# Side-chain replacements in a minibinder against a bacterial DUF3870 domain-containing protein

Target sequence: MEGINTIFIAGHARLPQGMAAKSMFETLTVTAEVDRKYGVIIDASCTLATEHGREFIGHLLKGFSVKDDVEKMTQVIQEHYRGKATNALTAAIKDLEVQYKGI

Starting minibinder, 70 residues: SLTRAQAIRLLMDRLARRPHYLDPELRRAYDEFQRAVEAGDVAAMRRALRKMAKNPNVRGLAKFVERVVQ

Predicted starting complex, target first:
């Protein structure tokens, strides 16, 4: 009898910052625990600065498939998250699909 | 690993967040699923989930939940 196999994946996107910093680019990361077979997100988080922001993004993504639902996830983010990180969040979500498919 | 109850909760929470209920066929299948959950009827749950899987917006989730509840 098989159990549900899950994996932990991370998608990354760069956030261009001011040129004066040692690191000219900051990375936004979205993380997800997904089932291997269908890519369904069991749990998710990200590297937004506040706990509330991380929890909110994770809540929005649960239940979507990184295999099949990337465009829907980007739409949900754009509909419900109004902030400077929106484009980076959607890019990191697209990178989750890349990481999932590269397994 | 997820329990049966956790997988059911994941599906119900996801559908509560989205207006999937505007699709009459998905709505009927979801109502059927909810009744099956209340009855504890796994075979009925699986039948309802297979109907839900016909909708591309929930197909992956419905298939995942069916695998967990079987």

The site on this DUF3870 domain-containing protein includes strand residues Asp35, Val40 and Ile42, the loop bearing Lys37 and Tyr38, and the N-terminal segment around Ile4. It extends over the target's Lys62–Gly63–Phe64 loop and the flanking helices. The binder faces it mainly with helices 1 and 4.

All structures and effects on binding described here are computed rather than measured. Each mutant is built on and compared with the current lead, initially the starting design.

## p.Arg67Asp

With p.Arg67Asp, the binder is predicted to bind the target much more strongly. On binder helix 4, Arg67 forms a salt bridge with target Asp35 and lies against Ile4 and Lys37. Aspartate instead pairs with target Lys37, and both hydrogen-bonds to and rests against Tyr38. A negative charge probably suits the neighborhood of that lysine better than a positive one. This mutant becomes the current lead.

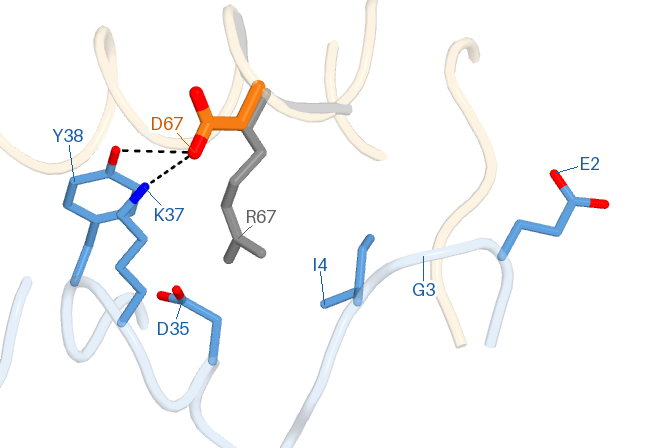
The p.Arg67Asp replacement, with the old side chain gray, the new one orange and target residues including Asp35, Lys37 and Tyr38 blue. These views use one predicted model apiece and draw its polar contacts as dashes; a bond that most other predictions lack is treated as absent in the text.

## p.Phe64Ala

Following p.Phe64Ala, the target is expected to be bound far worse than by the current lead. The binder's Phe64 ring, on helix 4, covers target Ile4, Asp35, Tyr38, Val40 and Ile42. The alanine mutant cannot be placed reliably on the target, so its contacts are unknown. A methyl group is presumably too small to cover this largely hydrophobic patch. Phenylalanine stays.

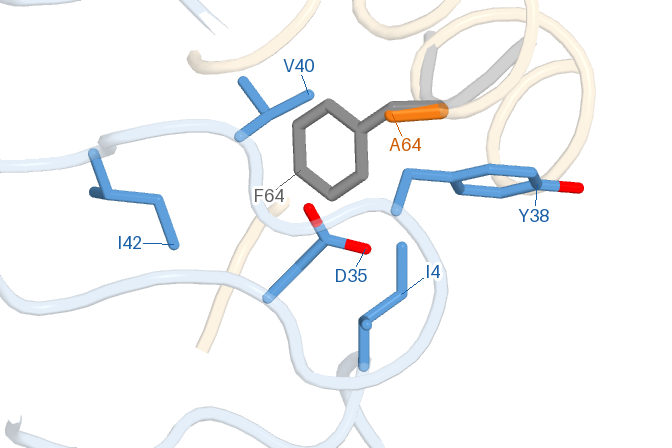
The p.Phe64Ala replacement beside target Ile4, Asp35, Tyr38, Val40 and Ile42.

## p.Leu2Tyr

The p.Leu2Tyr mutant is predicted to be about as able to bind as the current lead. Leu2, in the binder's N-terminal loop, touches target Ile42. Tyrosine keeps that contact and also reaches target Ile4, but the added surface appears to bring little. Leucine is retained.

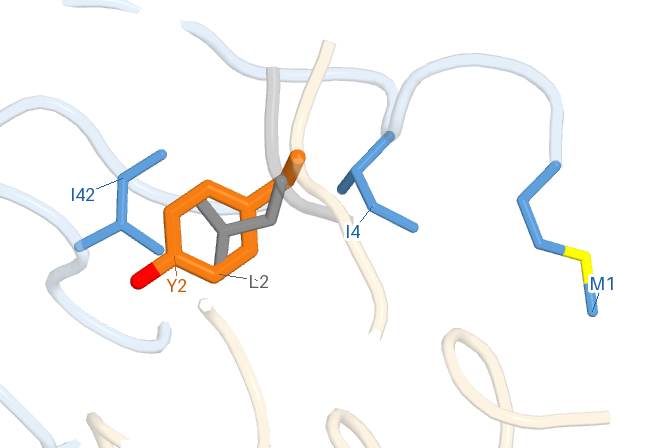
The p.Leu2Tyr replacement near target Met1, Ile4 and Ile42.

## p.Leu61Phe

For p.Leu61Phe, the computed call on binding is strongly unfavorable. Leu61 on binder helix 4 sits against target Gly63, where the absence of a side chain allows a close approach to the backbone. Phenylalanine yields no trustworthy arrangement of the complex. Its larger, rigid ring may crowd this spot or disturb the binder's own packing. The lead is unchanged.

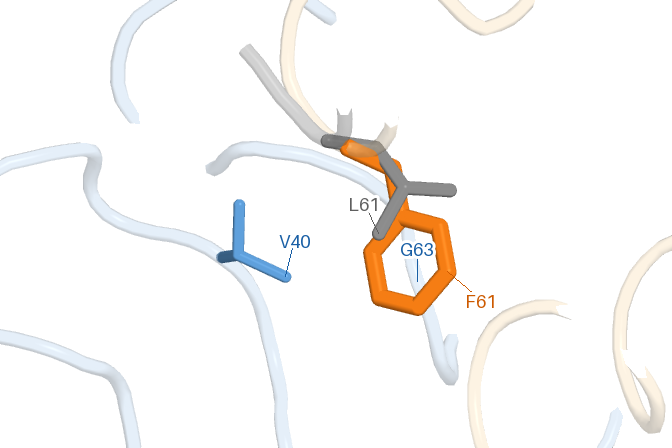
The p.Leu61Phe replacement with target Val40 and Gly63.

## p.Arg17Gln

If the binder carries p.Arg17Gln, it is expected to bind less strongly. From binder helix 1, Arg17 hydrogen-bonds to the backbone of target His59 and Lys62 and leans on His59. Glutamine only grazes target His59 and Leu60. Although it can donate hydrogen bonds, it is probably too short to make these. Arginine stays.

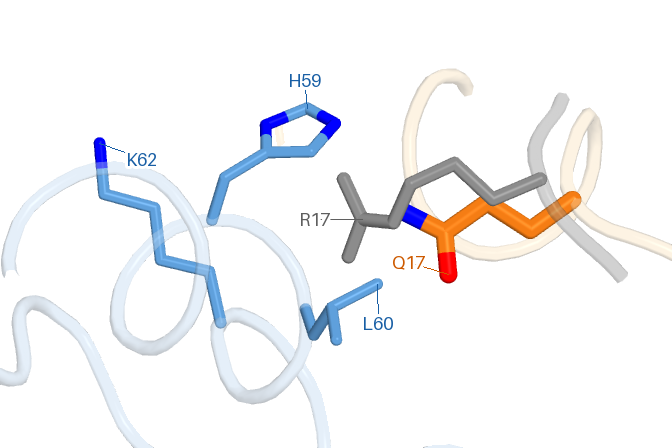
The p.Arg17Gln replacement beside target His59, Leu60 and Lys62.

## p.Arg14Phe

Following p.Arg14Phe, the target is predicted to be bound better than by the current lead. Arg14 on binder helix 1 lies over target Gly63 and Phe64 and hydrogen-bonds to the Gly63 backbone. Phenylalanine gives up the bond but keeps the packing, which suggests that a flat, nonpolar ring suits this surface.

Binder Arg18 also shifts, losing its contact with target Val76 and its salt bridge with Glu79 while gaining a hydrogen bond to the target's Leu60 backbone. That rearrangement may contribute. The replacement is carried forward.

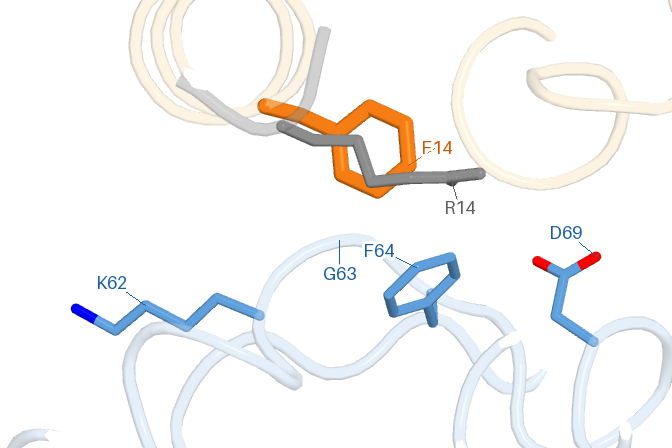
The p.Arg14Phe replacement with target Lys62, Gly63, Phe64 and Asp69.

## p.Lys63Phe

The p.Lys63Phe replacement is modelled as leaving the binder less able to bind. On binder helix 4, both lysine and phenylalanine rest against target Tyr38, so the contacts do not explain the decline. The lead keeps lysine.

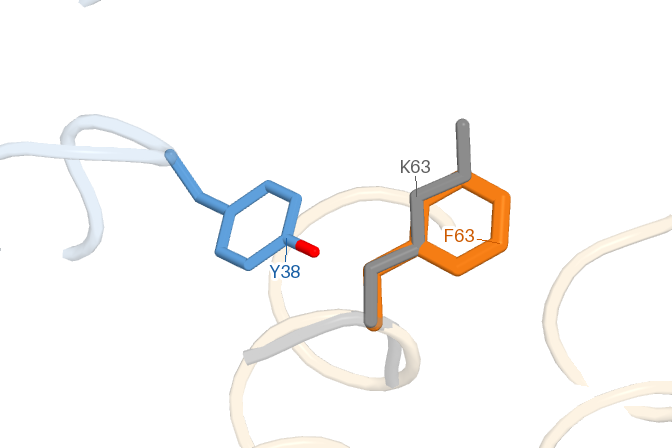
The p.Lys63Phe replacement next to target Tyr38.

## p.Ser1His

For p.Ser1His, the computed effect on binding is neutral. The binder's first residue only brushes target Ile4 as serine and finds no lasting partner as histidine. The chain end is probably too mobile for the larger side chain to matter. Serine is retained.

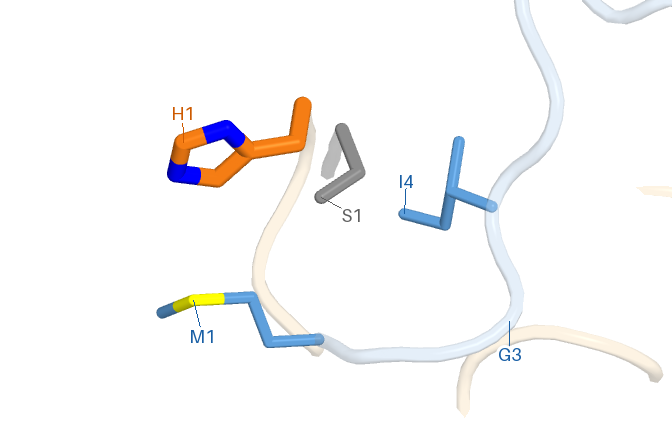
The p.Ser1His replacement with target Met1, Gly3 and Ile4.

## p.Phe14Trp

With p.Phe14Trp, the binder is predicted to bind much less strongly. Tryptophan on helix 1 meets target Gly63 and Phe64, as phenylalanine does, but binder Arg17 loses its hydrogen bond to the target's Lys62 backbone. The bulkier ring system may keep the helix from seating closely, so aromatic character alone seems insufficient. Phenylalanine stays.

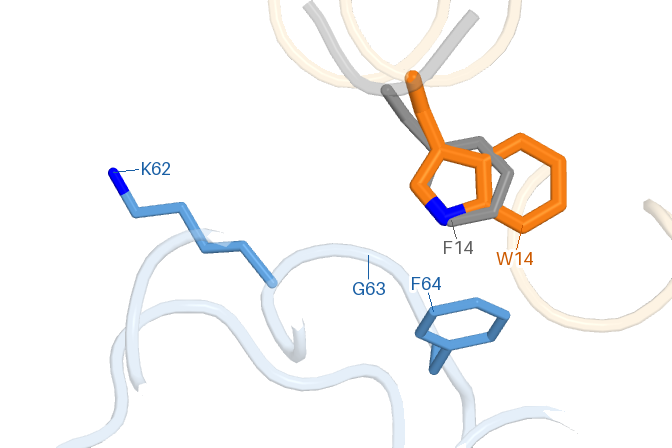
The p.Phe14Trp replacement beside target Lys62, Gly63 and Phe64.

## p.Val68Trp

After p.Val68Trp, the target is expected to be bound less well than by the current lead. Val68, near the end of binder helix 4, touches target Ile4, and tryptophan extends this contact to Gly3. The wider contact does not account for the loss, though so large a ring may be awkward to accommodate beside the target's N-terminus. Valine is kept.

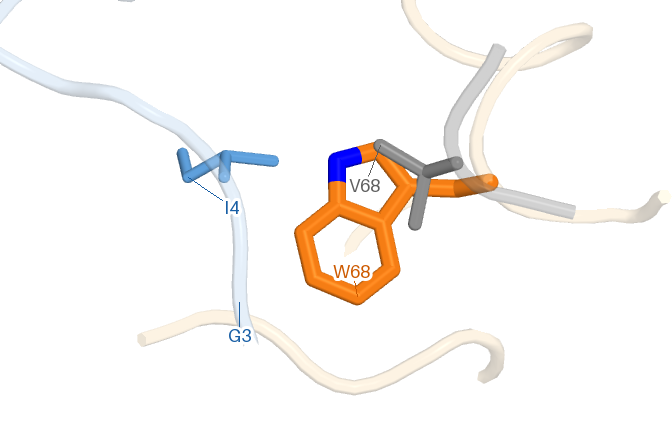
The p.Val68Trp replacement near target Gly3 and Ile4.

## p.Asp67Pro

The p.Asp67Pro replacement is predicted to leave the binder far less able to bind. Proline holds no persistent contact with the target, forfeiting the salt bridge to its Lys37 and the hydrogen bond and packing with its Tyr38. Lacking a backbone amide hydrogen, proline may also distort binder helix 4. Aspartate remains.

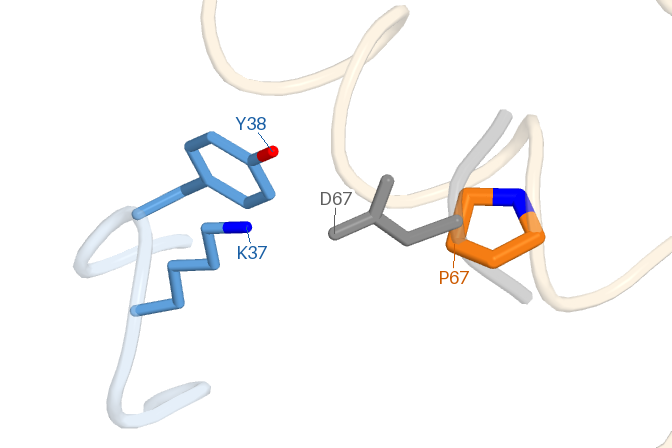
The p.Asp67Pro replacement with target Lys37 and Tyr38.

## p.Leu10Ala

The computed call on binding for p.Leu10Ala is unfavorable. Leu10 on binder helix 1 nestles against target Lys62 and Gly63, whereas alanine makes no consistent contact. The longer aliphatic side chain is probably needed to span the gap to this loop. The lead keeps leucine.

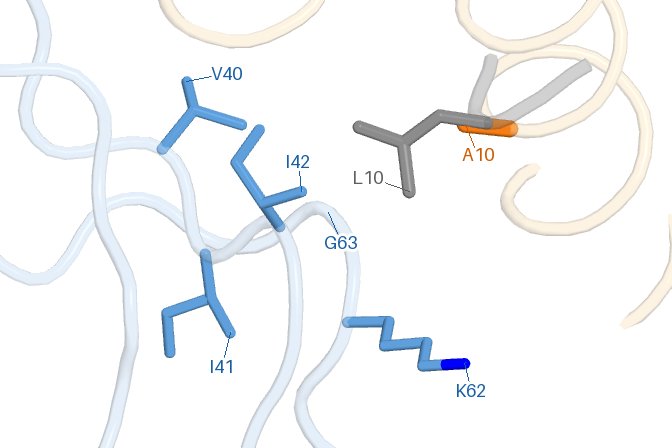
The p.Leu10Ala replacement among target residues including Ile42, Lys62 and Gly63.

## p.Arg18Met

If the binder carries p.Arg18Met, it is expected to bind about as strongly. Arg18, in the loop after binder helix 1, hydrogen-bonds to the target's Leu60 backbone and touches its Phe64. Methionine loses the bond but contacts target Phe64 and Val76, while binder Asn57 gains a hydrogen bond to target Lys72. These changes may offset one another. Arginine is retained.

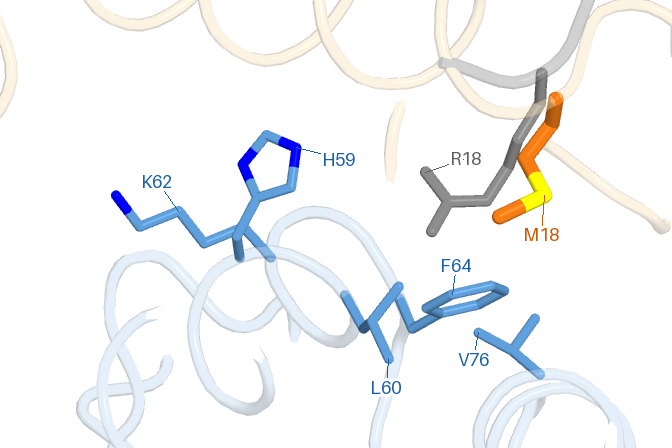
The p.Arg18Met replacement with target residues including Leu60, Phe64 and Val76.

## p.Ser1Asp

Following p.Ser1Asp, the target is predicted to be bound about as well as by the current lead. Serine's faint contact with target Ile4 goes, and aspartate has no stable partner. The binder's N-terminal region rearranges: Thr3 hydrogen-bonds to the target's Glu2 backbone and touches its Ile4, binder Gln6 meets target Met1, and binder Leu2 leaves target Ile42. The two arrangements seem comparable, and the lead is unchanged.

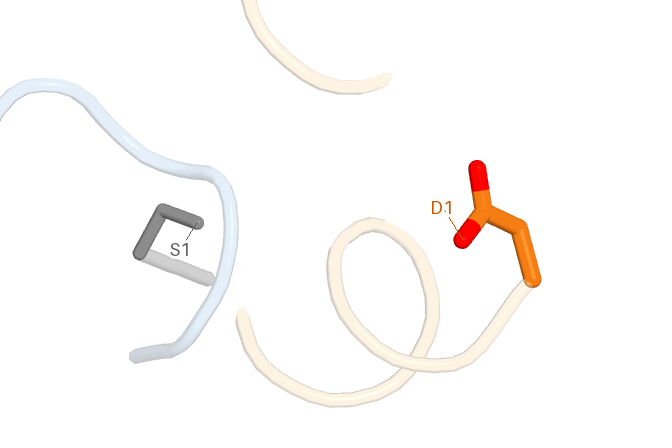
The p.Ser1Asp replacement, with the old binder overlaid on the new pose and no target residue near enough to draw.

## p.Gly60Ser

The p.Gly60Ser replacement is modelled as leaving the binder better able to bind. Gly60 on binder helix 4 only skims target Tyr38 and Val40. Serine adds a hydrogen bond to target Asp68, a plausible source of the gain at little cost in bulk. Replacing glycine may also steady the helix. This mutant becomes the current lead.

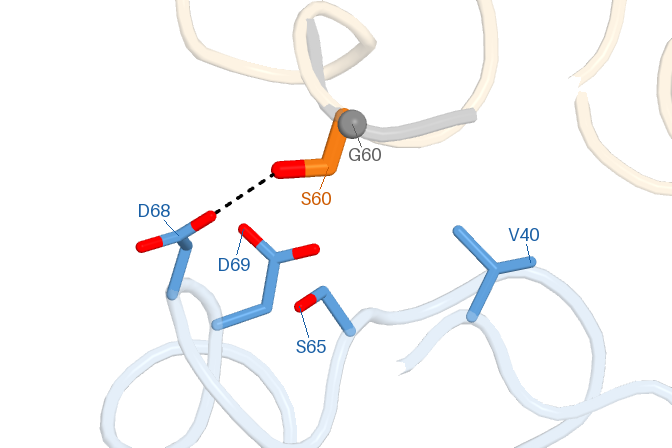
The p.Gly60Ser replacement beside target Val40, Ser65, Asp68 and Asp69.

## p.Phe64Ile

For p.Phe64Ile, the predicted effect on binding is unfavorable. Isoleucine on binder helix 4 keeps contact with target Asp35, Tyr38 and Val40 and picks up Ile4, but no longer reaches Ile42. Binder Leu10 now touches target Ile42, while binder Asn57 and Asp67 lose their packing against target Lys72 and Tyr38, respectively. A branched aliphatic group apparently fits this patch less well than a broad ring. Phenylalanine stays.

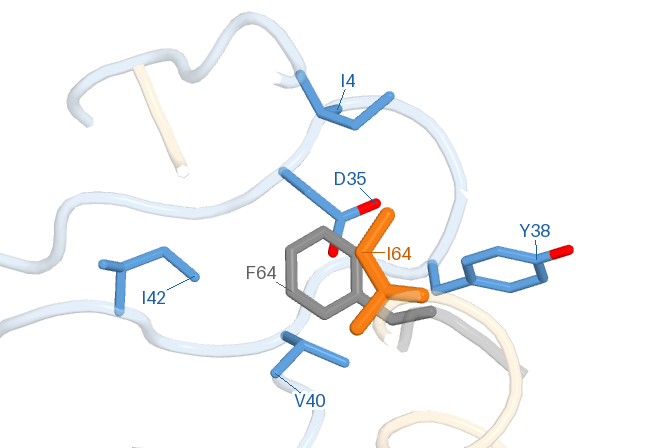
The p.Phe64Ile replacement with target Ile4, Asp35, Tyr38, Val40 and Ile42.

## p.Thr3Leu

With p.Thr3Leu, the binder is predicted to bind about as strongly as the current lead. Thr3, in the binder's N-terminal loop, has no regular target partner. Leucine reaches target Gly3 and Ile4, but binder Leu2 lets go of target Ile42, so one nonpolar contact seems to substitute for another. The replacement is not carried forward.

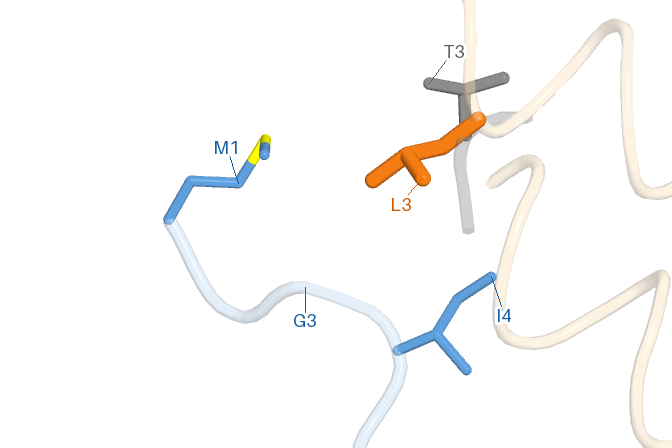
The p.Thr3Leu replacement near target Met1, Gly3 and Ile4.

## The p.Arg14Phe/p.Gly60Ser/p.Arg67Asp design

The best design of the series carries p.Arg14Phe/p.Gly60Ser/p.Arg67Asp. It is predicted to bind far better than the starting design, and its interface is modelled with confidence.

Final sequence: SLTRAQAIRLLMDFLARRPHYLDPELRRAYDEFQRAVEAGDVAAMRRALRKMAKNPNVRSLAKFVEDVVQ

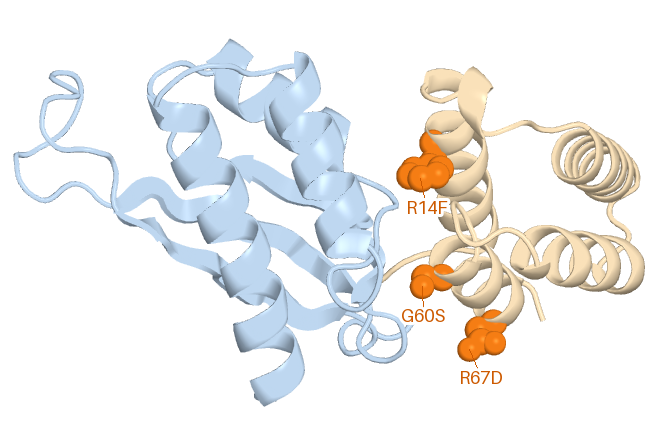
The whole final complex, with the target pale blue, the binder pale orange and the side chains of p.Arg14Phe/p.Gly60Ser/p.Arg67Asp as orange spheres.

## What this target wants from a binder

On binder helix 4, the predictions favor phenylalanine at 64 over target Tyr38, Val40 and Ile42, aspartate at 67 facing target Lys37 and Tyr38, and serine at 60 within reach of target Asp68. They also favor keeping binder Leu61 against target Gly63, along with the binder's Lys63 and Val68.

On binder helix 1, they favor Leu10 and Phe14 covering the target's Lys62–Phe64 loop. Arginine is preferred to glutamine at binder position 17, although its backbone hydrogen bonds are not evident in the final complex. Binder positions 1, 2, 3 and 18 tolerate the replacements tried, with no predicted gain.

The predictions argue against smaller side chains at binder positions 10, 17 and 64, and against arginine or proline at 67. They also disfavor phenylalanine at 61 or 63 and tryptophan at 14 or 68, suggesting that a good match of size and charge matters more here than added hydrophobic bulk.